The target was Orf26 of the Pseudomonas prophage PssSM-03, or possibly one domain of that protein.

Target sequence: MKIRALWGFKGVQAELKNATGQARAGEEFDVSDEYGHTLVGKGLAAEVDGKTAPKTTKQAKPEENK

Starting antibody Fv, with VH and VL each numbered sequentially: VH: QVQLVQSGAEVKKPGSSVKVSCKASGGTLNNFPLSWVRQAPGQGLEWMGWIISKAGYANYAQKFQGRVIITADESSNTAYMELNSLKSEDTAVYYCAKIDVIEGEGPGSLPTLILDIWGQGTMVTVSS VL: DIVLTQTPLSLPVSLGDQASISCRSSQSLVDDDGNTHLHWYLQKPGQSPKLLIYKASNRASGVPDRFSGSGSGTDFTLKISRVEAEDLGVYFCSQSLQHSALTFGAGTKLELK

The two are predicted to dock like this:
């Protein structure tokens, strides 16, 4: 499942697959469904519906909170 | 240090819309979440929503869902709160506030969100 | 939404008095890691709110040590050991445990008798 971090947090390095195990706001990760639902349920991340890039620049249209 | 300067007071008729601006200086708006909070005359504080520009994500309090739009413009370093279908009970001072995100210490820890820097407020009066 | 109930709503004092303000939450504000997401703000007359105490007991930068916060779970207290004129205003507790539904108490007005 693809997720986008809302805040900075320490995650499971094996799931995030980065050098530090640290997530930063706006970063996207491909994680297990179980881990992804845990992060979304805690409010640390939002699920990304496919190929959504981070919104650019002028006026961001809000995405629905999940 | 970050400072938040808001647009001037507005007088609006019922059924109209208002768009309040909040310009950041001493920091980049894309680097911190921003909250909007209002206060009706003689009343308490009421959270309206926040935006995380870096994540392209905004969240709204249930009371304002469908009437409020919070946006940010990186090129002008300015955030906006638009409130539609105004009623007399929307008469209030509207604040923007920087969210300071204090990371938790352990893996999967929730951050602590606090409103550490507030704009000066924008009075919006809705009257016929 | 988490409801915060402040008592009293109005607290008349004389300068030099000790003041105590209560905030009660409809549910625990302690997360799974033991961190408390309860904060206090002071709004002086004609001013924007300012952060006073965060995470129940930590003073924000520049806040005098006559202010102290305590409590855990659902019951929280803000104390002022000796009230000064600059402390007058409205005190709000706030919770950020629910990142998508921040809430405030109704406020406690600290005012002269």
């Amino acid at each position: 499942m693809k997720i986008r971090a809302l805040w900075g947090f320490k995650g499971v390095q094996a799931e995030l697959k980065n050098a530090t195990g640290q997530a930063r706001a706006g970063e996207e990760f491909d994680v297990s469904d179980e881990y992804g639902h845990t992060l979304v349920g805690k409010g640390l991340a939002a699920e990304v519906d496919g190929k959504t890039a981070p919104k650019t620049t002028k006026q961001a249209k809000p995405e629905e909170n999940k | 240090q970050v400072q938040l300067v808001q647009s001037g007071a507005e007088v609006k008729k019922p059924g109209s819309s208002v768009k309040v601006s909040c310009k950041a200086s001493g920091g980049t708006l894309n680097n911190f979440p921003l909250s909007w909070v209002r206060q009706a005359p003689g009343q308490g504080l009421e959270w309206m929503g926040w935006i995380i520009s870096k994540a392209g994500y905004a969240n709204y309090a249930q009371k304002f869902q469908g009437r409020v739009i919070i946006t940010a413009d990186e090129s002008s370093n300015t955030a906006y709160m638009e409130l539609n279908s105004l009623k007399s009970e929307d008469t209030a001072v509207y604040y923007c506030a920087k969210i300071d995100v204090i990371e938790g210490e352990g893996p999967g820890s929730l951050p602590t969100l606090i409103l550490d820097i507030w704009g000066q407020g924008t009075m919006v009066t809705v009257s016929s | 939404d988490i409801v915060l109930t402040q008592t009293p709503l109005s607290l008349p004092v004389s300068l030099g008095d000790q003041a105590s303000i209560s905030c009660r939450s409809s549910q625990s504000l302690v997360d799974d890691d033991g961190n408390t997401h309860l904060h206090w703000y002071l709004q002086k007359p004609g001013q924007s709110p300012k952060l006073l105490i965060y995470k129940a007991s930590n003073r924000a930068s520049g806040v005098p040590d006559r202010f102290s916060g305590s409590g855990s779970g659902t019951d929280f207290t803000l104390k002022i050991s000796r009230v000064e004129a600059e402390d007058l205003g409205v005190y709000f507790c706030s919770q950020s445990l629910q990142h998508s539904a921040l809430t405030f108490g109704a406020g406690t007005k600290l005012e002269l008798k």

Every structure and binding effect described here was computed, and none was measured.

The first trial applied VH I52L+G106D to the starting design, which served as the template. I52, in CDR-H2, lay against target L6 and W7, while G106, in CDR-H3, grazed target K10. Predicted affinity decreased, and the variant could not be placed reliably on the target. Leucine branches farther from the backbone than isoleucine and may have fitted poorly, or the loop may have needed glycine's flexibility. Either mutation could have been responsible.

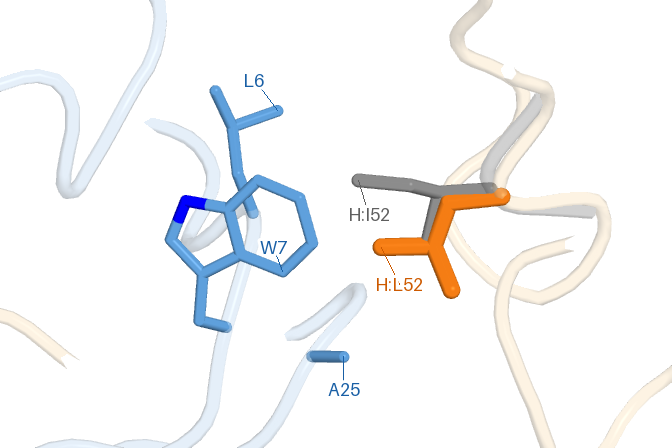
VH I52L is overlaid on the template's pose near target L6, W7 and A25, with the old side chain gray, the new one orange and target residues blue. The close-ups each come from a single predicted structure, whose polar contacts are dashed; only those that persist from model to model count as bonds in the text.

Trial 2 was VH L34I+A58T. L34, in CDR-H1, had no lasting contact with the target, and A58, in CDR-H2, rested on target P62. The variant scored about level with the template, which was retained. I34 also stayed out of the interface, T58 only brushed target N65, and VH P33 lost its contact with target W7. The lost contacts apparently counted for little.

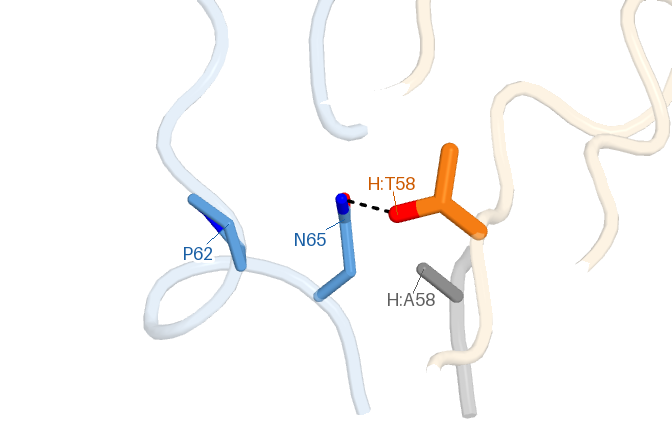
VH A58T is shown with target P62 and N65.

In trial 3, VH K54S+L110Q replaced a CDR-H2 lysine touching target A25 and a CDR-H3 leucine lying against target K42 and L44. By the model, this variant was less likely to bind, and its placement was uncertain. Serine may have been too short to reach A25, and polar glutamine may have been a poor partner for L44, but the two effects could not be separated.

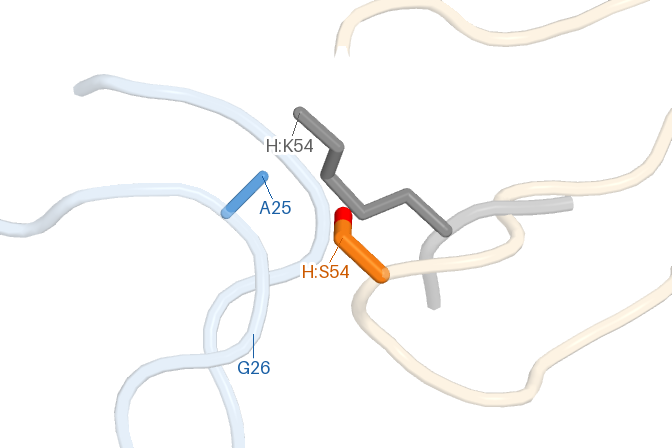
VH K54S is shown with target A25 and G26.

Trial 4 introduced VH G56R at a CDR-H2 glycine that had only a faint contact with target K55. Predicted affinity increased, and the variant became the template. The binding pose shifted, and R56 formed a backbone-to-backbone hydrogen bond with target E63. That bond does not use the arginine side chain, so the benefit may have come partly from a changed loop conformation. A positive charge could also suit this stretch of the target, which carries both E63 and E64.

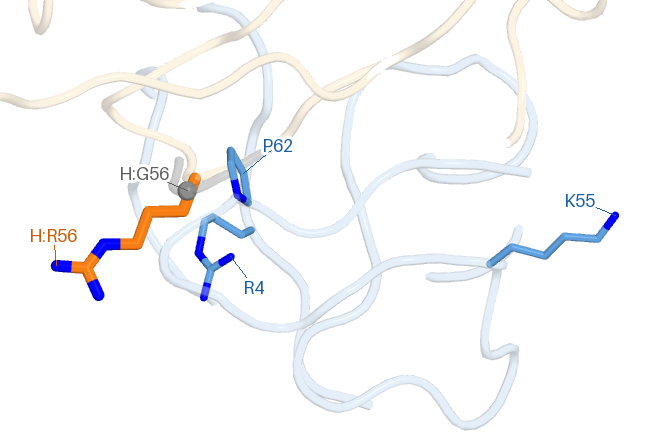
VH G56R is shown with target R4, K55 and P62.

VH L113Y, in trial 5, changed a CDR-H3 leucine that sat against target W7. The variant was expected to be a much weaker binder, and no dependable complex emerged. Several VH side chains already surrounded W7, so there may have been no room for a ring and its hydroxyl.

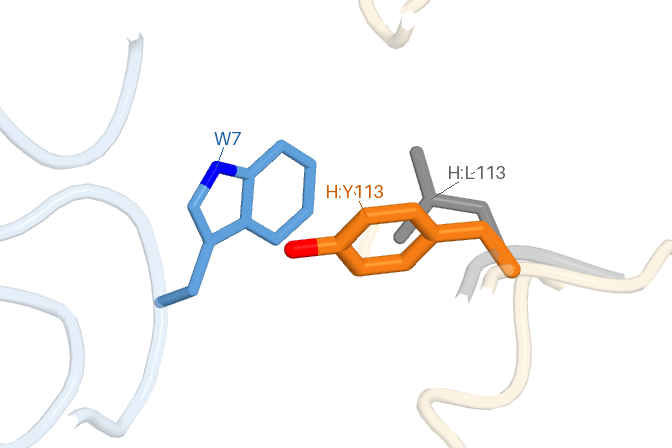
VH L113Y is overlaid on the template's pose beside target W7.

Trial 6 put phenylalanine at the same W7 contact, as VH L113F. It scored far below the template and likewise lacked a trustworthy pose. Phenylalanine has no hydroxyl, so the ring's bulk or flat shape was the likelier problem in both variants.

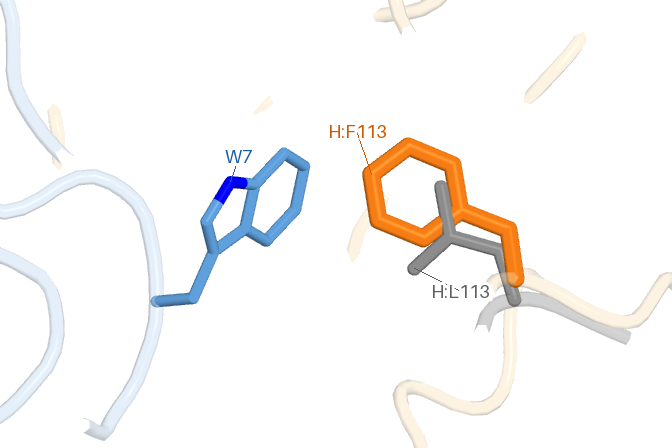
VH L113F is shown beside target W7.

Trial 7 combined two CDR-H2 mutations, VH K54M+N59H, at residues touching target A25 and N65, respectively. Predicted affinity was essentially unchanged, and neither mutation was kept. Both new side chains held the same partners, although VH A55 lost contact with target L6. Methionine resembles the hydrocarbon stem of lysine, which was probably the part that mattered next to an alanine.

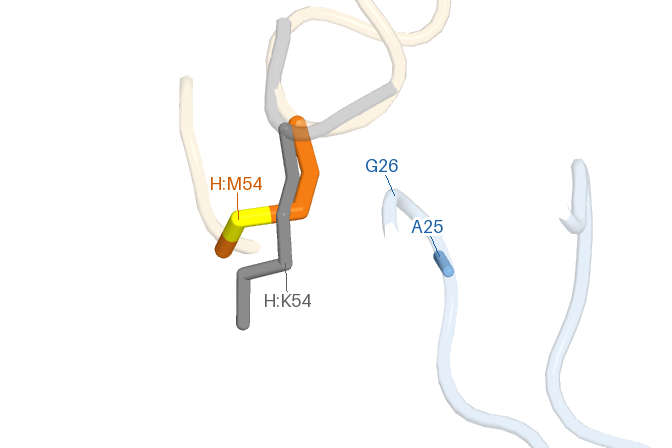
VH K54M is shown with target A25 and G26.

Trial 8 was VH R56V+P111R. R56 held the backbone bond to target E63, and P111, in CDR-H3, lay against target W7. The pair scored below the template.

In a shifted pose, the V56 backbone bonded to target R4, while R111 touched target W7 and L44 and hydrogen-bonded to the backbone of target G8. VL D33 gained a salt bridge with target K42. However, VH Y57 and G108 lost their bonds to the backbone of target N65 and K10, respectively, and VH E103 left target G8. The new contacts seemed not to repay those losses, though neither mutation could be singled out.

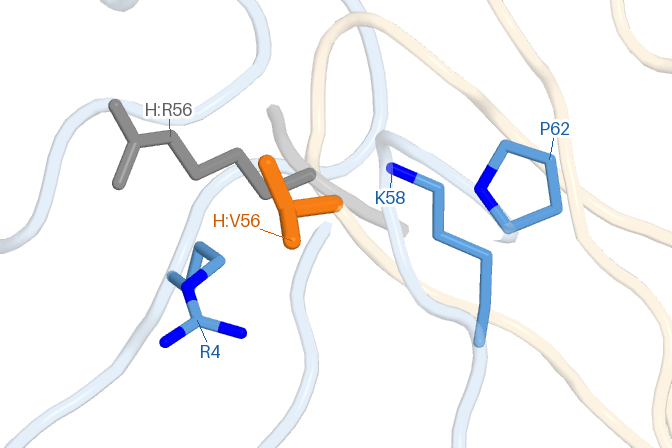
VH R56V is shown with target R4, K58 and P62.

In trial 9, VH I52G+R56K altered the isoleucine against target L6 and W7 and the arginine bonded to target E63. Predicted affinity decreased sharply, and the model could not settle on a complex. Lysine preserves arginine's charge, whereas glycine removes a whole hydrophobic side chain. That made I52G the stronger suspect, although it was not tested alone.

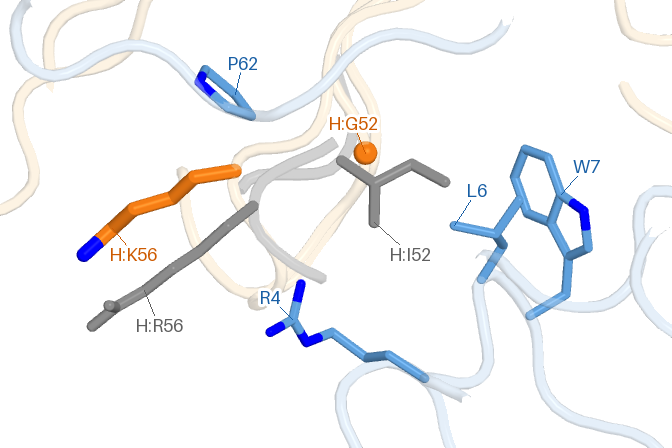
VH I52G+R56K is overlaid on the template's pose with target R4, L6, W7 and P62.

Trial 10 made the single mutation VH K54Q, at the contact with target A25. The variant was about as likely to bind as the template, by the model, and was not adopted. Glutamine still reached A25. Together with the methionine result, this suggested that a fairly long side chain sufficed here and that the positive charge was dispensable.

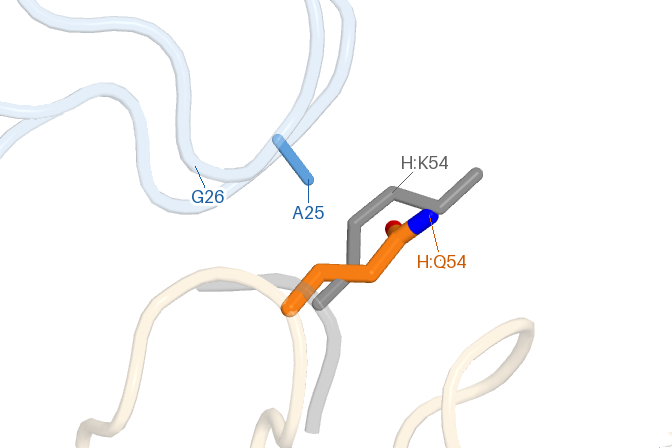
VH K54Q is shown with target A25 and G26.

VH P111I, in trial 11, replaced the proline that lay against target W7. By the model, binding became far less likely, and no credible pose was found. Isoleucine is hydrophobic too, so a nonpolar surface was apparently not enough. Proline restricts the backbone and offers a compact ring to tryptophan, and either feature may have been needed.

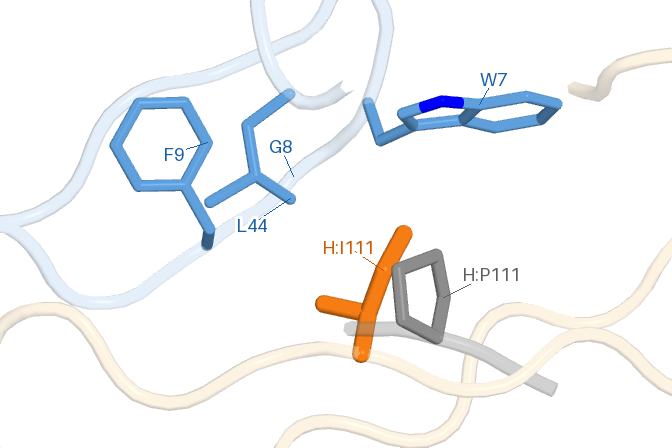
VH P111I is shown with target W7, G8, F9 and L44.

Trial 12 returned to the leucine at position 113 and its contact with target W7, making VH L113N. Predicted affinity decreased steeply, and the binding mode was left unresolved. Asparagine is roughly leucine's shape but polar, which suggested that this site required hydrophobicity as well as a suitable size.

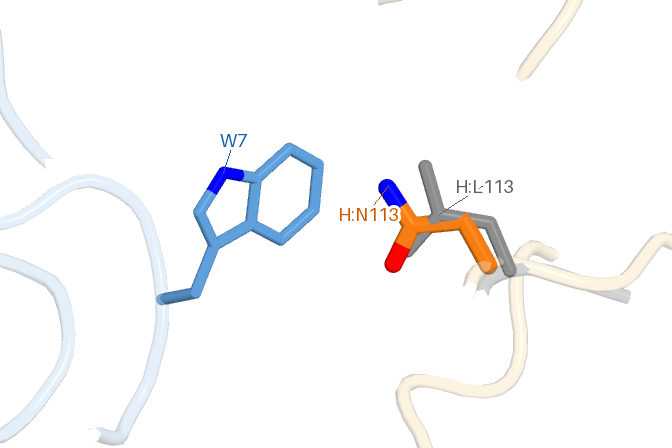
VH L113N is shown beside target W7.

Trial 13 tested VH E103W, at a CDR-H3 glutamate resting against target G8. The variant was expected to be a weaker binder. Yet the tryptophan reached target G8, F9, Q22 and R24, and VH P111 gained a contact with target L44. Touching more of the target did not help, and the contacts alone did not explain why.

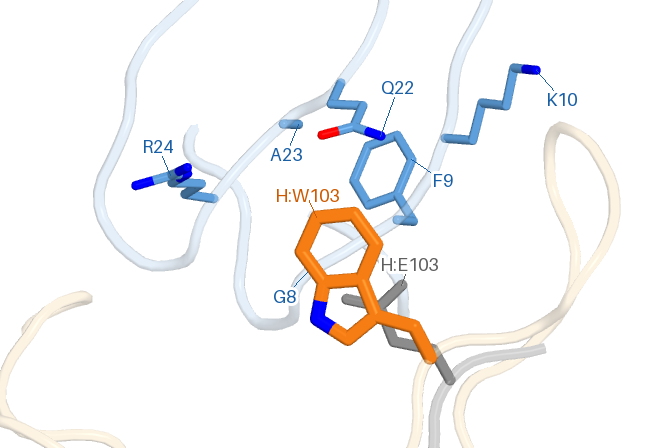
VH E103W is shown with target G8, F9, K10, Q22, A23 and R24.

VH E103L, in trial 14, offered target G8 a smaller hydrophobic replacement for the same glutamate. This variant scored below the template, although leucine kept the G8 contact. Both replacements removed a negative charge near target K10 and R24, so a loss of electrostatic attraction was a plausible shared cause, even though no salt bridge had been seen.

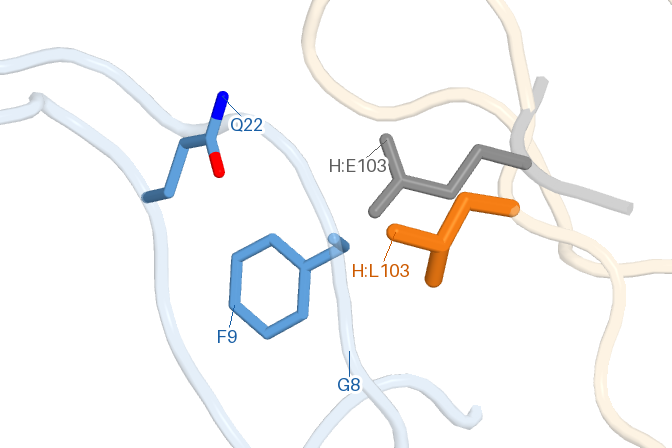
VH E103L is shown with target G8, F9 and Q22.

Trial 15 was VH G108L. This CDR-H3 glycine used its backbone to hydrogen-bond with the backbone of target K10 and with target K42. The variant was expected to be a stronger binder and took over as the template. L108 kept the K10 bond and, in place of the K42 bond, settled its side chain among target F9, L39, K42 and L44. It probably filled a hydrophobic pocket between strand and helix that glycine had left empty.

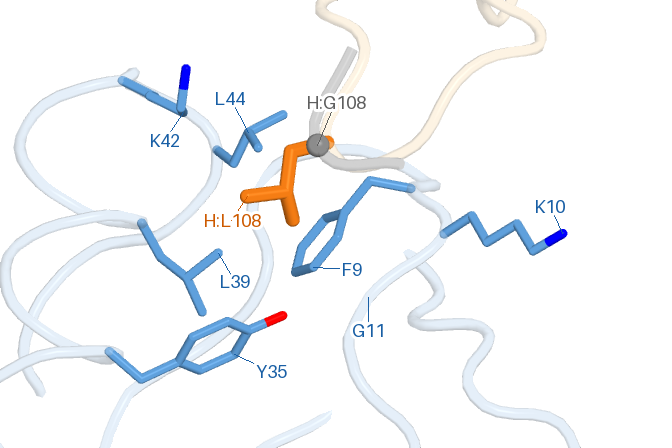
VH G108L is shown with target F9, K10, G11, Y35, L39, K42 and L44.

Trial 16 changed the neighboring proline, which only skimmed target K10, through VH P107E. Predicted affinity stayed about the same, so the template stood. E107 lightly touched target K10, G11 and V12, and the backbone of VH E105 gained a hydrogen bond to K10. The position seemed peripheral enough to accept a charge without profiting from it.

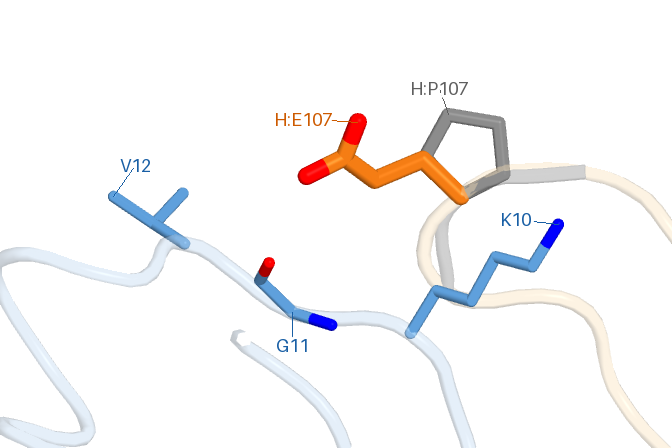
VH P107E is shown with target K10, G11 and V12.

In trial 17, VH L113V shortened the leucine beside target W7. The model rated the variant less likely to bind. Valine still touched W7, and VL H99 now did so too, while VH A58 lost contact with target P62. The penalty was milder than with the aromatic or polar replacements on the earlier template, perhaps because valine kept the aliphatic character but filled the space less well.

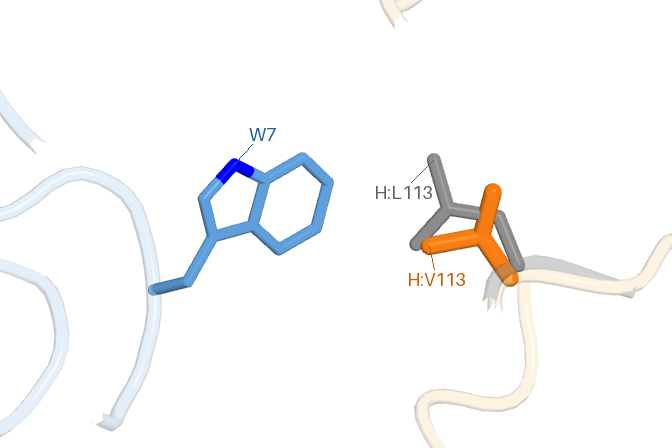
VH L113V is shown beside target W7.

Trial 18 paired the two chains, as VH P107E+VL H99L. P107 made glancing contact with target K10, and H99, in CDR-L3, just reached target W7. The variant scored above the template, and both mutations were kept.

L99 now lay firmly against W7, while E107 again only brushed target K10, G11 and V12. VH Q65 gained a hydrogen bond to target N65, VH L108 reached target Y35, and VL D32 formed a salt bridge with target K42, while VH A55 lost contact with target L6. Because P107E alone had made no clear difference on the same template, H99L was the likelier source of the gain, presumably by extending the hydrophobic wall around W7. A joint effect could not be excluded.

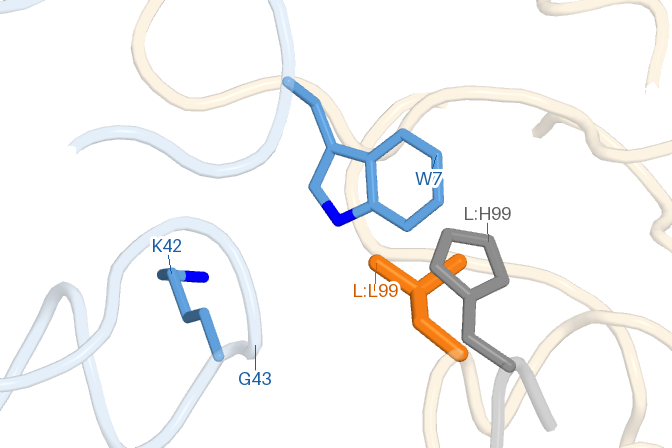
VL H99L is shown with target W7, K42 and G43.

That variant was the best design overall. It carried VH G56R+P107E+G108L and VL H99L, had a confidently modelled interface, and was expected to be a far stronger binder than the starting design.

Final sequence: VH: QVQLVQSGAEVKKPGSSVKVSCKASGGTLNNFPLSWVRQAPGQGLEWMGWIISKARYANYAQKFQGRVIITADESSNTAYMELNSLKSEDTAVYYCAKIDVIEGEGELSLPTLILDIWGQGTMVTVSS VL: DIVLTQTPLSLPVSLGDQASISCRSSQSLVDDDGNTHLHWYLQKPGQSPKLLIYKASNRASGVPDRFSGSGSGTDFTLKISRVEAEDLGVYFCSQSLQLSALTFGAGTKLELK

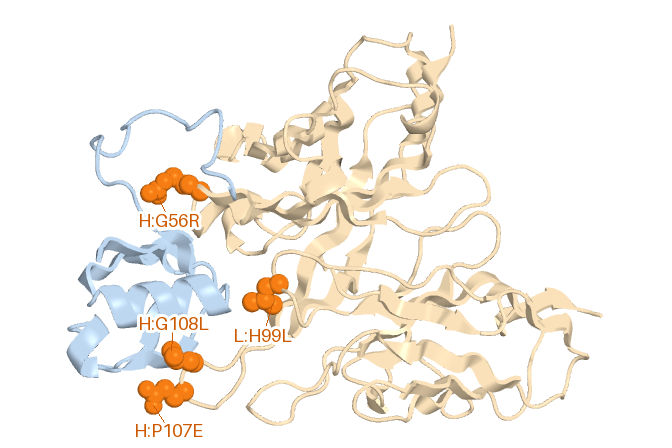
The final complex is shown with the target pale blue, the binder pale orange and the side chains that differ from the start as orange spheres.

The predictions favored a close-fitting hydrophobic enclosure for target W7, built from VH P33, W50, I52, V101, P111 and L113 together with VL L99. Leucine suited VH 113 better than any aromatic, polar or shorter residue tried. Proline was preferred at VH 111, and both variants that changed VH I52 fared worse, though each carried another mutation. The second hydrophobic site, formed by target F9, Y35, L39, K42 and L44, favored leucine at VH 108 with its backbone bond to target K10 intact. VH L110 also covered L44.

Around these sites, the predictions favored polar partners. Glutamate was preferred at VH 103, and VL D32 paired with target K42. Arginine was favored over glycine at VH 56, and in the final complex it formed a salt bridge with target E28 despite lying near the like charge of target R4. VH residues 56 to 60 ran along target P62 to N65, making several backbone hydrogen bonds. VH 54 accepted other long side chains, and VH 107 accepted either proline or glutamate.

The changes to avoid, by these predictions, were crowding or thinning the VH wall around W7, putting a polar group at VH 113, and exchanging the charge at VH 103 for hydrophobic bulk.